# Reshaping a minibinder against a type III secretion chaperone

The starting design was a 90-residue helical minibinder, set against a type III secretion system chaperone from a Candidatus Competibacteraceae bacterium. All structures and binding outcomes here were computed, not measured.

Target sequence: MNLASALAELGDRLGIGVIKLDQNGGCLLAFDDKLVVDIEQATDTPGFHLTATVGPVPGHEREAVFAELLEANLQGRGTGSACLALDADLDEIVLSRSIYRADIEVDYLEQELDAFLTLLEYWQQRSEAGEIGRLRGTVAADTTPIPPLGRGIIRG

Starting design: NAVVEQVMAQVKEGLRRGFGSAERIRALAQELVQMIVDATGNYDELRAVSRRVKGRIRELIRRYGDEKLKLLYLMVRSLLRRALRRARAQ

The two are predicted to dock like this:
């Protein structure tokens, strides 16, 4: 199905009414009255974007803030399949996820949105606590403890 | 400049009377951003007005700590980012 149909079914599934794209192919959703996600149909290609504001860029220690964002993006270490970015126009830290697919099932959309919201909540809490740029070694956004890695037994 | 004061008047009225549900806050955010877009003729003007409105709302949040004002702010920021991206592509 397409994004519009998947969103309509998702809205019914979540009990928040019909979710409709506006005339520009976007919609704005709020979860728990605090997690705001912008969903937009991709332009000139199949797919969609998830975008959300994490928080303002602090006026001090900006180099350390940007270094942490860059480190978090490295192979998804702190961002999974999303990325952290700078909105230079509004001087804000933004979380974004681009998905390029022609066929979008409602289960897939829900799964991607849940993962995005988990990351957004983690980074927003760090932003509100003033922690971004002050703590090296990004904690995984998944709060489930990572067990010791079971390695391939064969070594070269 | 006049649109900044018009936007802030509506934000302050919401703070005084209460903002209502998340659905009403979303509608207000859409209206405020549309006012800004309608009152600006290019990317540079939109950017300047957007930054001023952002700063003014942040100050109100710092002063009063209203949770629904915070939600309005997040929605306004998301919509401004979309509008600025569109204006830059023009």
């Amino acid at each position: 199905m397409n994004l519009a149909s998947a969103l309509a079914e998702l809205g019914d599934r979540l009990g928040i009414g019909v979710i409709k794209l506006d005339q520009n192919g976007g919609c704005l959703l709020a979860f728990d009255d605090k997690l705001v996600v912008d969903i937009e149909q991709a332009t000139d290609t199949p797919g969609f974007h998830l975008t959300a504001t994490v928080g303002p860029v602090p006026g001090h220690e900006r180099e350390a803030v940007f270094a942490e964002l860059l480190e978090a993006n490295l192979q998804g270490r702190g961002t999974g399949s999303a990325c952290l970015a700078l909105d230079a126009d509004l001087d804000e830290i933004v979380l974004s996820r681009s998905i390029y697919r022609a066929d979008i099932e409602v289960d897939y959309l829900e799964q991607e949105l849940d993962a995005f919201l988990t990351l957004l909540e983690y980074w927003q809490q760090r932003s509100e606590a003033g922690e971004i740029g002050r703590l090296r070694g990004t904690v995984a956004a998944d709060t489930t403890p990572i067990p010791p890695l079971g390695r391939g037994i064969i070594r070269g | 400049n006049a649109v900044v004061e018009q936007v802030m008047a509506q934000v302050k009225e919401g703070l005084r009377r209460g903002f209502g549900s998340a659905e009403r806050i979303r509608a207000l955010a859409q209206e405020l951003v549309q006012m800004i877009v309608d009152a600006t003729g290019n990317y540079d003007e939109l950017r300047a007005v957007s930054r001023r409105v952002k700063g003014r709302i942040r100050e109100l949040i710092r002063r009063y700590g209203d949770e629904k004002l915070k939600l309005l702010y997040l929605m306004v920021r998301s919509l401004l980012r979309r509008a600025l991206r569109r204006a830059r592509a023009q």

The binder's fourth helix lay across the target's strands, with Leu74, Met75 and Leu79 against a hydrophobic patch formed by target Leu28 and Val36. Further along, arginines faced the target's acidic side chains. Helix 3 met the target loop around Asp89 and Leu90, while helix 2 contributed a hydrogen bond from Arg26. Below, residues belong to the binder unless assigned to the target.

## Step 1: K54L/R81K

K54L/R81K was predicted to be strongly deleterious. In helix 3, leucine could not reproduce Lys54's hydrogen bond to the target's Leu90 backbone. In helix 4, Lys81 preserved arginine's links to target Thr53 and Glu92 but left target Thr51, Asp87 and Val94. Either swap could have been responsible, and the starting design remained the running best.

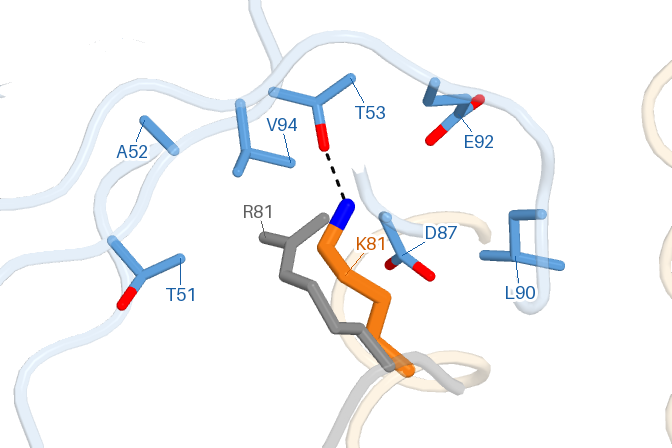
R81K near target Thr53, Asp87 and Glu92, with the old side chain gray, the new one orange and target residues blue. Dashes in these pictures mark polar contacts in a single prediction; only those that persist from model to model count as bonds in the text.

## Step 2: R51M/R86S

The model rated R51M/R86S neutral, and it was not adopted. Met51 exchanged hydrogen bonds to the backbone of target Ala88 and Asp89 for nonpolar contact with target Leu90, perhaps an even trade. Arg86 had only grazed the target, so serine sacrificed little.

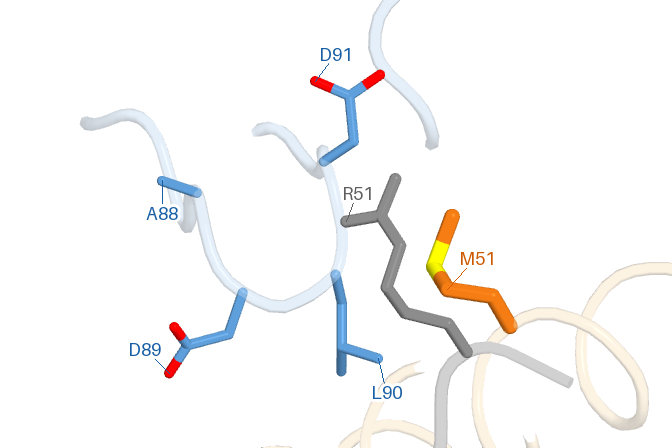
R51M beside target Ala88, Asp89 and Leu90.

## Step 3: R47Q/R82Y

R47Q/R82Y was expected to give a weaker binder. Arg47 had formed a salt bridge with target Asp89, and Arg82 with target Asp22, Asp38 and Glu40. Their uncharged replacements offered hydrogen bonds instead, to the target's Asp89 backbone and Asn24 respectively, probably poor compensation on so acidic a surface.

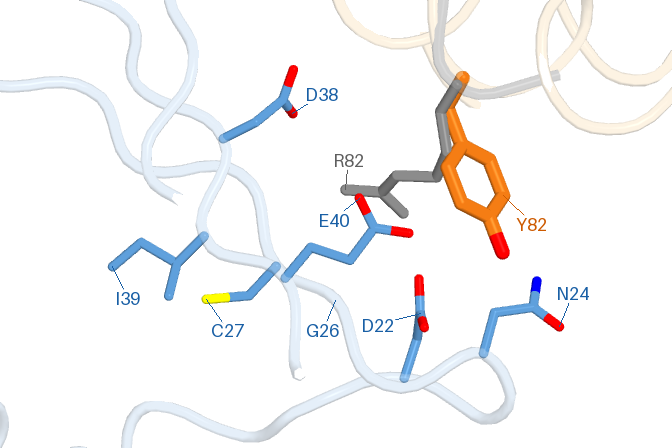
R82Y among target Asp22, Asn24, Asp38 and Glu40.

## Step 4: S78V/R88P

With S78V/R88P, the design was far less likely to bind, by the model. Val78 made fuller contact with target Leu28 and Asp38 than serine had, but Pro88 lost the salt bridge to target Asp89. Proline lacks a backbone amide hydrogen and may also have unsettled the end of helix 4.

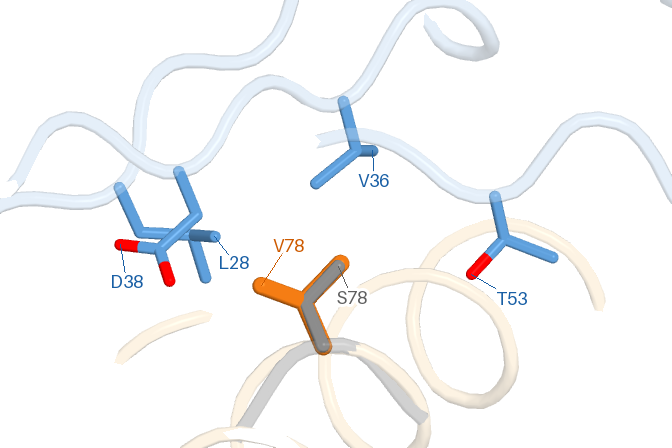
S78V facing target Leu28, Val36 and Asp38.

## Step 5: S50N/R82L

The prediction for S50N/R82L was strongly deleterious. Position 50 merely brushed target Leu90 before and after. Leu82 rested against target Asp38 without any of arginine's salt bridges, and placing a hydrocarbon beside those carboxylates was the likelier cost.

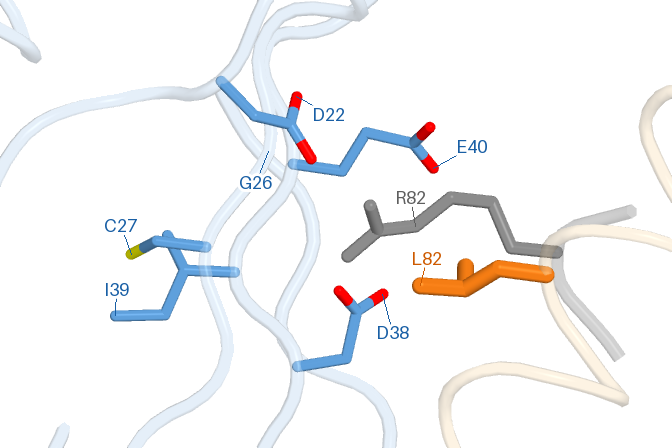
R82L near target Asp22, Asp38 and Glu40.

## Step 6: Y43A/R81P

Y43A/R81P yielded a weaker expected binder. Alanine removed Tyr43's hydrogen bond and ring contact with target Asp89. Pro81 touched target Leu90 but abandoned arginine's partners, and may have strained the helix.

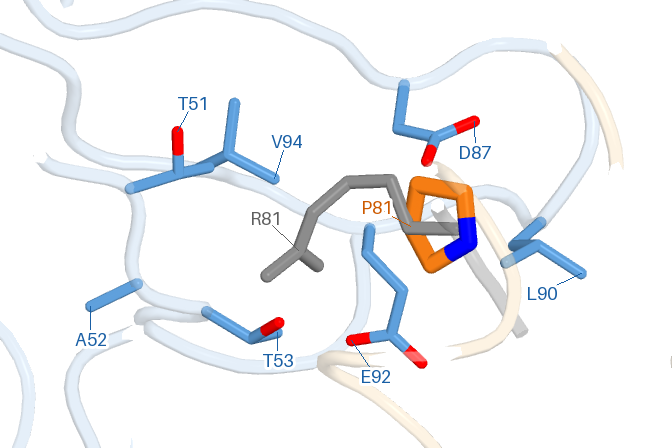
R81P near target Thr53, Leu90 and Glu92.

## Step 7: L71N/L84F

By the model, L71N/L84F made binding less likely. Both helix 4 positions kept their partners: target Asp33 for Asn71, and target Asp89 and Leu90 for Phe84. Met75 slipped away from target Val36, but the contacts offered no clear explanation.

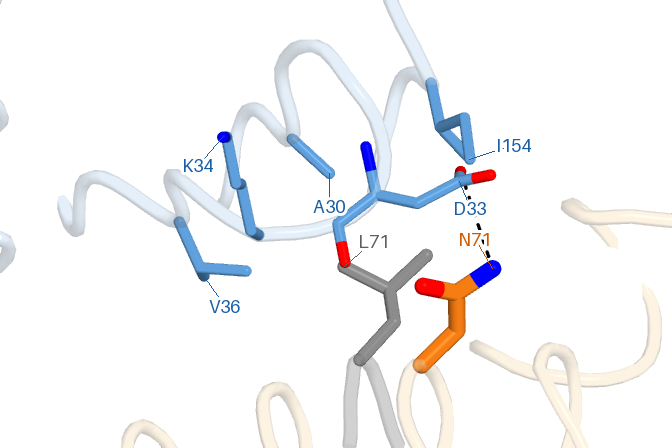
L71N beside target Asp33 and Lys34.

## Step 8: L74I/L80V

The conservative pair L74I/L80V was predicted to be deleterious. Ile74 still met target Val36, and Val80 engaged target Leu90 more than leucine had. Both new side chains branch at the beta carbon, which suits helices less well and may have mattered more than their contacts.

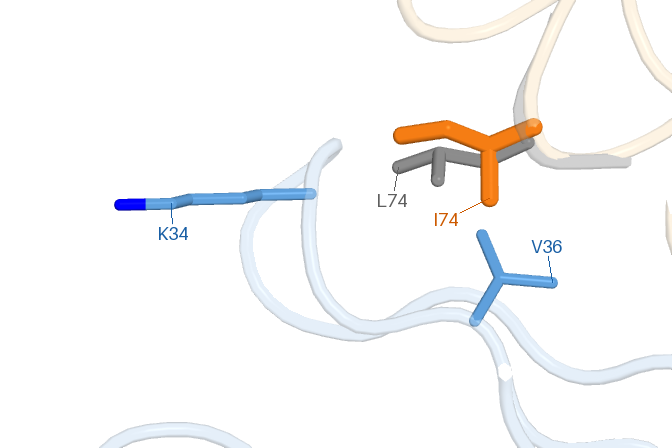
L74I next to target Lys34 and Val36.

## Step 9: R58H/R88K

R58H/R88K came out neutral in the prediction and was set aside. His58 lost arginine's contact with target Pro56, and Lys88 did not maintain the salt bridge to target Asp89. Neither interaction appeared essential, suggesting that the lost bridge alone did not explain step 4.

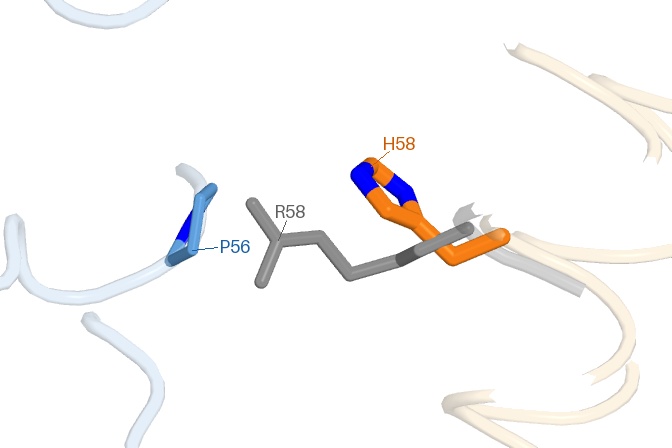
R58H near target Pro56.

## Step 10: L80W/R82W

A weaker binder was expected from L80W/R82W. Trp80 leaned on target Leu90, while Trp82 spread over target Gly26, Cys27 and Leu28 and hydrogen-bonded to target Asp38 and Glu40. This broader coverage apparently could not replace Arg82's charge, although bulk at position 80 may also have hurt.

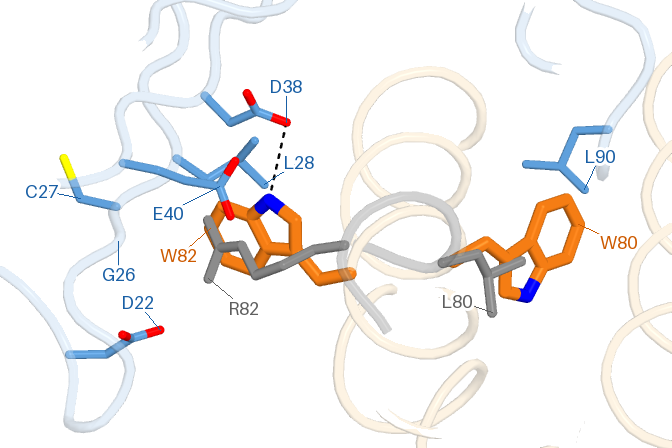
R82W and L80W with target Leu28, Asp38, Glu40 and Leu90.

## Step 11: Y43N/R81W

Y43N/R81W lowered the modelled likelihood of binding. Asn43 lost tyrosine's hold on target Asp89. Trp81 stayed against target Thr51 and Asp87 but gave up the polar links to target Thr53 and Glu92. As in step 6, changing both positions left their effects inseparable.

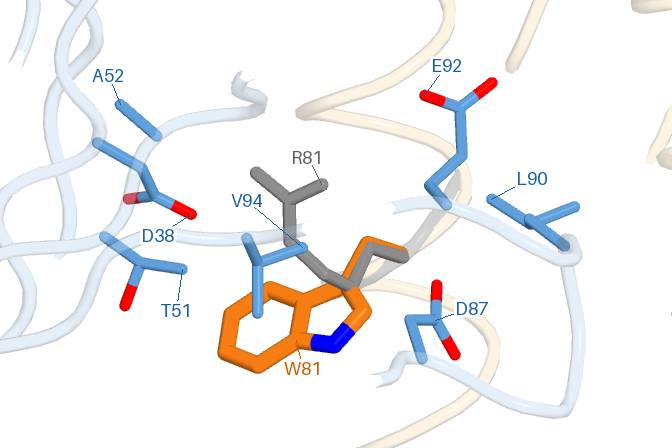
R81W near target Thr51, Asp87 and Glu92.

## Step 12: Q30E/R58Q

Q30E/R58Q was predicted to be beneficial and became the running best. Position 30, in helix 2, had no lasting target contact with either residue, and Gln58 only skimmed target Pro56, where arginine had rested. The contacts did not explain the gain; a better charge balance within the arginine-rich binder was one possibility.

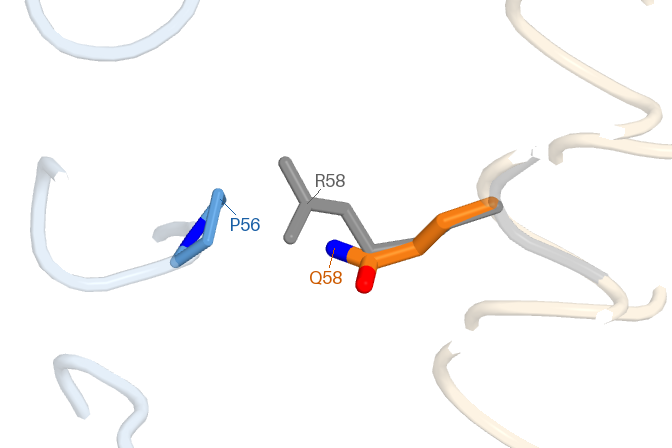
R58Q beside target Pro56.

## Step 13: M75Y/R85H

Added to this new running best, M75Y/R85H was neutral by the model and was not kept. Tyr75 preserved methionine's contacts with target Leu28 and Val36 and extended to target Ala30, whereas His85 lost the salt bridge to target Glu40. These effects may have cancelled, or both may have been small.

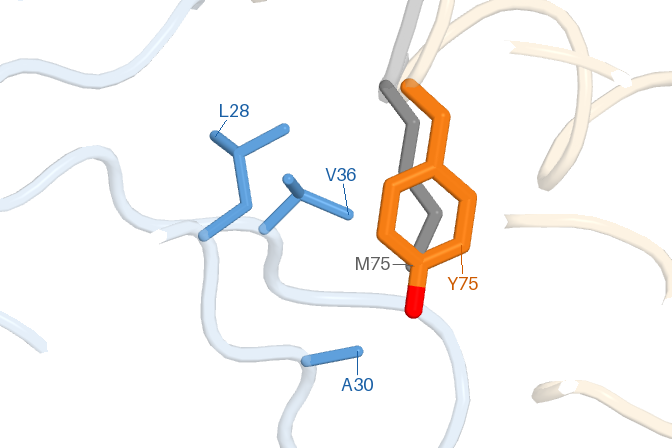
M75Y over target Leu28, Ala30 and Val36.

## Step 14: Q58M/L84K

Q58M/L84K was expected to make a much weaker binder. Met58 had no stable target contact. Lys84 kept leucine's contact with target Leu90 and added salt bridges to target Asp87 and Asp89. Partly burying a charge may have cost more than those bridges repaid, though an effect of Met58 could not be excluded.

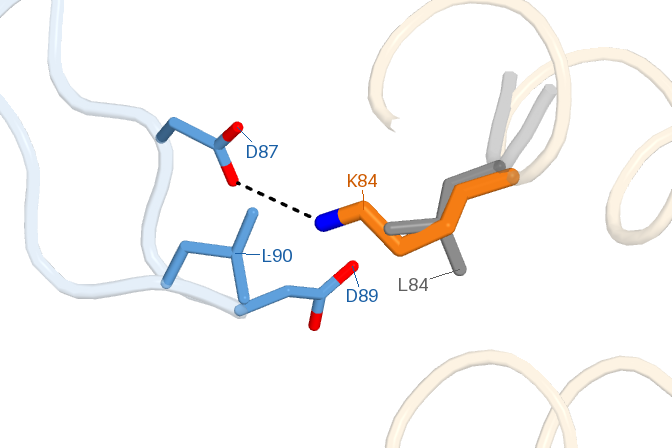
L84K among target Asp87, Asp89 and Leu90.

## Step 15: R26M/R81I

R26M/R81I was more likely to bind, by the model, and became the running best. Arg26 had by then retained only a glancing contact with target Leu28; methionine settled against that leucine, a natural hydrophobic match, and reached the target's C-terminal tail. Ile81 lay against target Asp87 and Glu92 without arginine's hydrogen bond or salt bridge, so those polar links were dispensable in this combination.

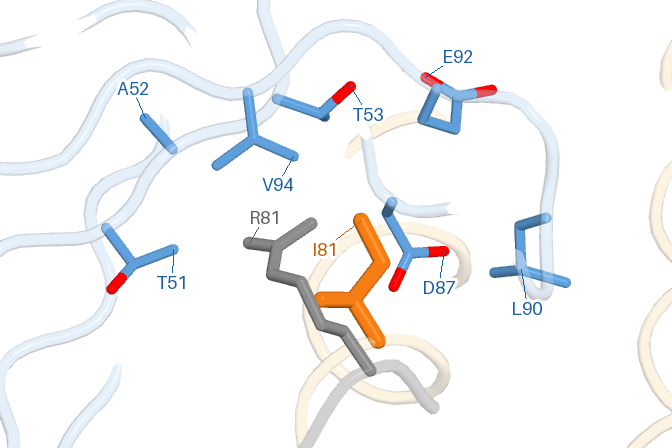
R81I near target Thr53, Asp87 and Glu92.

## Step 16: E30T/R77M

The model judged E30T/R77M beneficial, and both swaps were carried forward. Thr30 dropped the contact that glutamate had just acquired with target Gly156. In helix 4, Met77 stayed against target Glu92 but lost arginine's salt bridge, while Tyr73 gained a hydrogen bond to that glutamate. Met26 also reached target Leu29. These neighboring adjustments may have outweighed the lost charge pair.

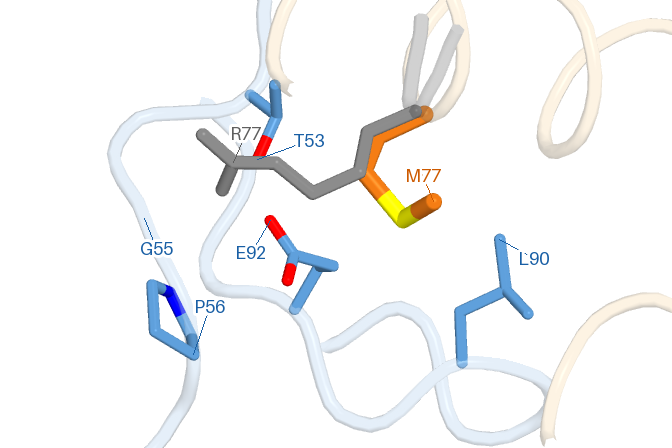
R77M near target Thr53 and Glu92.

## Step 17: S78T/I81R

S78T/I81R was predicted to be neutral, leaving the running best unchanged. Thr78 sat more closely against target Leu28 and Asp38 than serine had. The restored Arg81 hydrogen-bonded to target Thr53 and formed a salt bridge with target Asp87. The lack of a net gain suggested that Met26 may have mattered more than Ile81 in step 15.

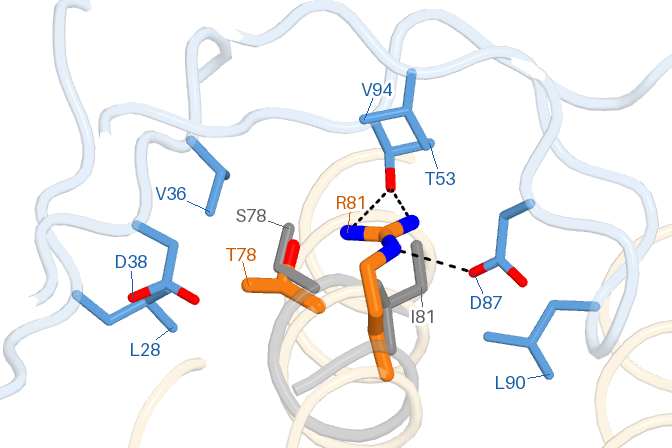
I81R and S78T with target Leu28, Asp38, Thr53 and Asp87.

## The resulting design

The overall best came from step 16 and differed from the start by R26M/Q30T/R58Q/R77M/R81I. It was expected to be a much stronger binder, and its interface was modelled with confidence.

Final design: NAVVEQVMAQVKEGLRRGFGSAERIMALATELVQMIVDATGNYDELRAVSRRVKGRIQELIRRYGDEKLKLLYLMVMSLLIRALRRARAQ

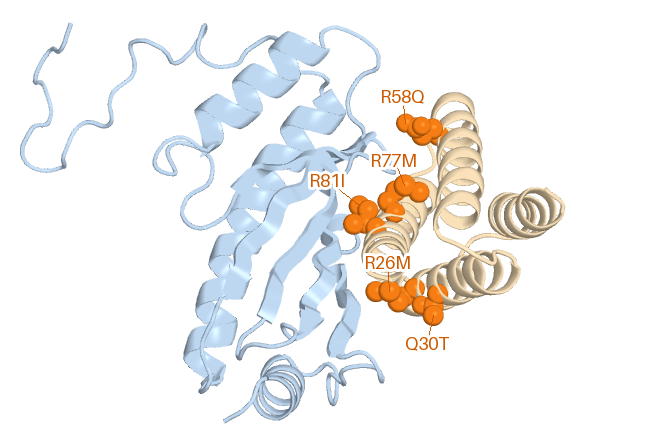
The final complex, with the target pale blue, the binder pale orange and side chains that differ from the start as orange spheres.

## What this target wants

Because swaps came in pairs, preferences at single positions remained inferences. The predictions favored hydrophobic cover for target Leu28 and Val36, supplied by Met26, Leu74, Met75 and Leu79, and a leucine at position 84 against target Leu90.

Positive charge was favored most clearly at position 82, facing target Asp22, Asp38 and Glu40: every design that replaced this arginine was predicted to be weaker. Arg85 and Arg86 also paired with target Glu40 but seemed more replaceable. Along helix 3, the favored design held the target's Asp89 to Glu92 stretch with polar side chains: Tyr43, Arg47, Arg51 and Lys54. Positions 77 and 81 did well with methionine and isoleucine, with Tyr73 and Lys54 supplying polar partners for target Glu92.

The predictions argued against prolines in helix 4, lysine or phenylalanine at position 84, and removing Tyr43 or Lys54. They also cautioned against assuming that every nearby carboxylate needs another positive charge.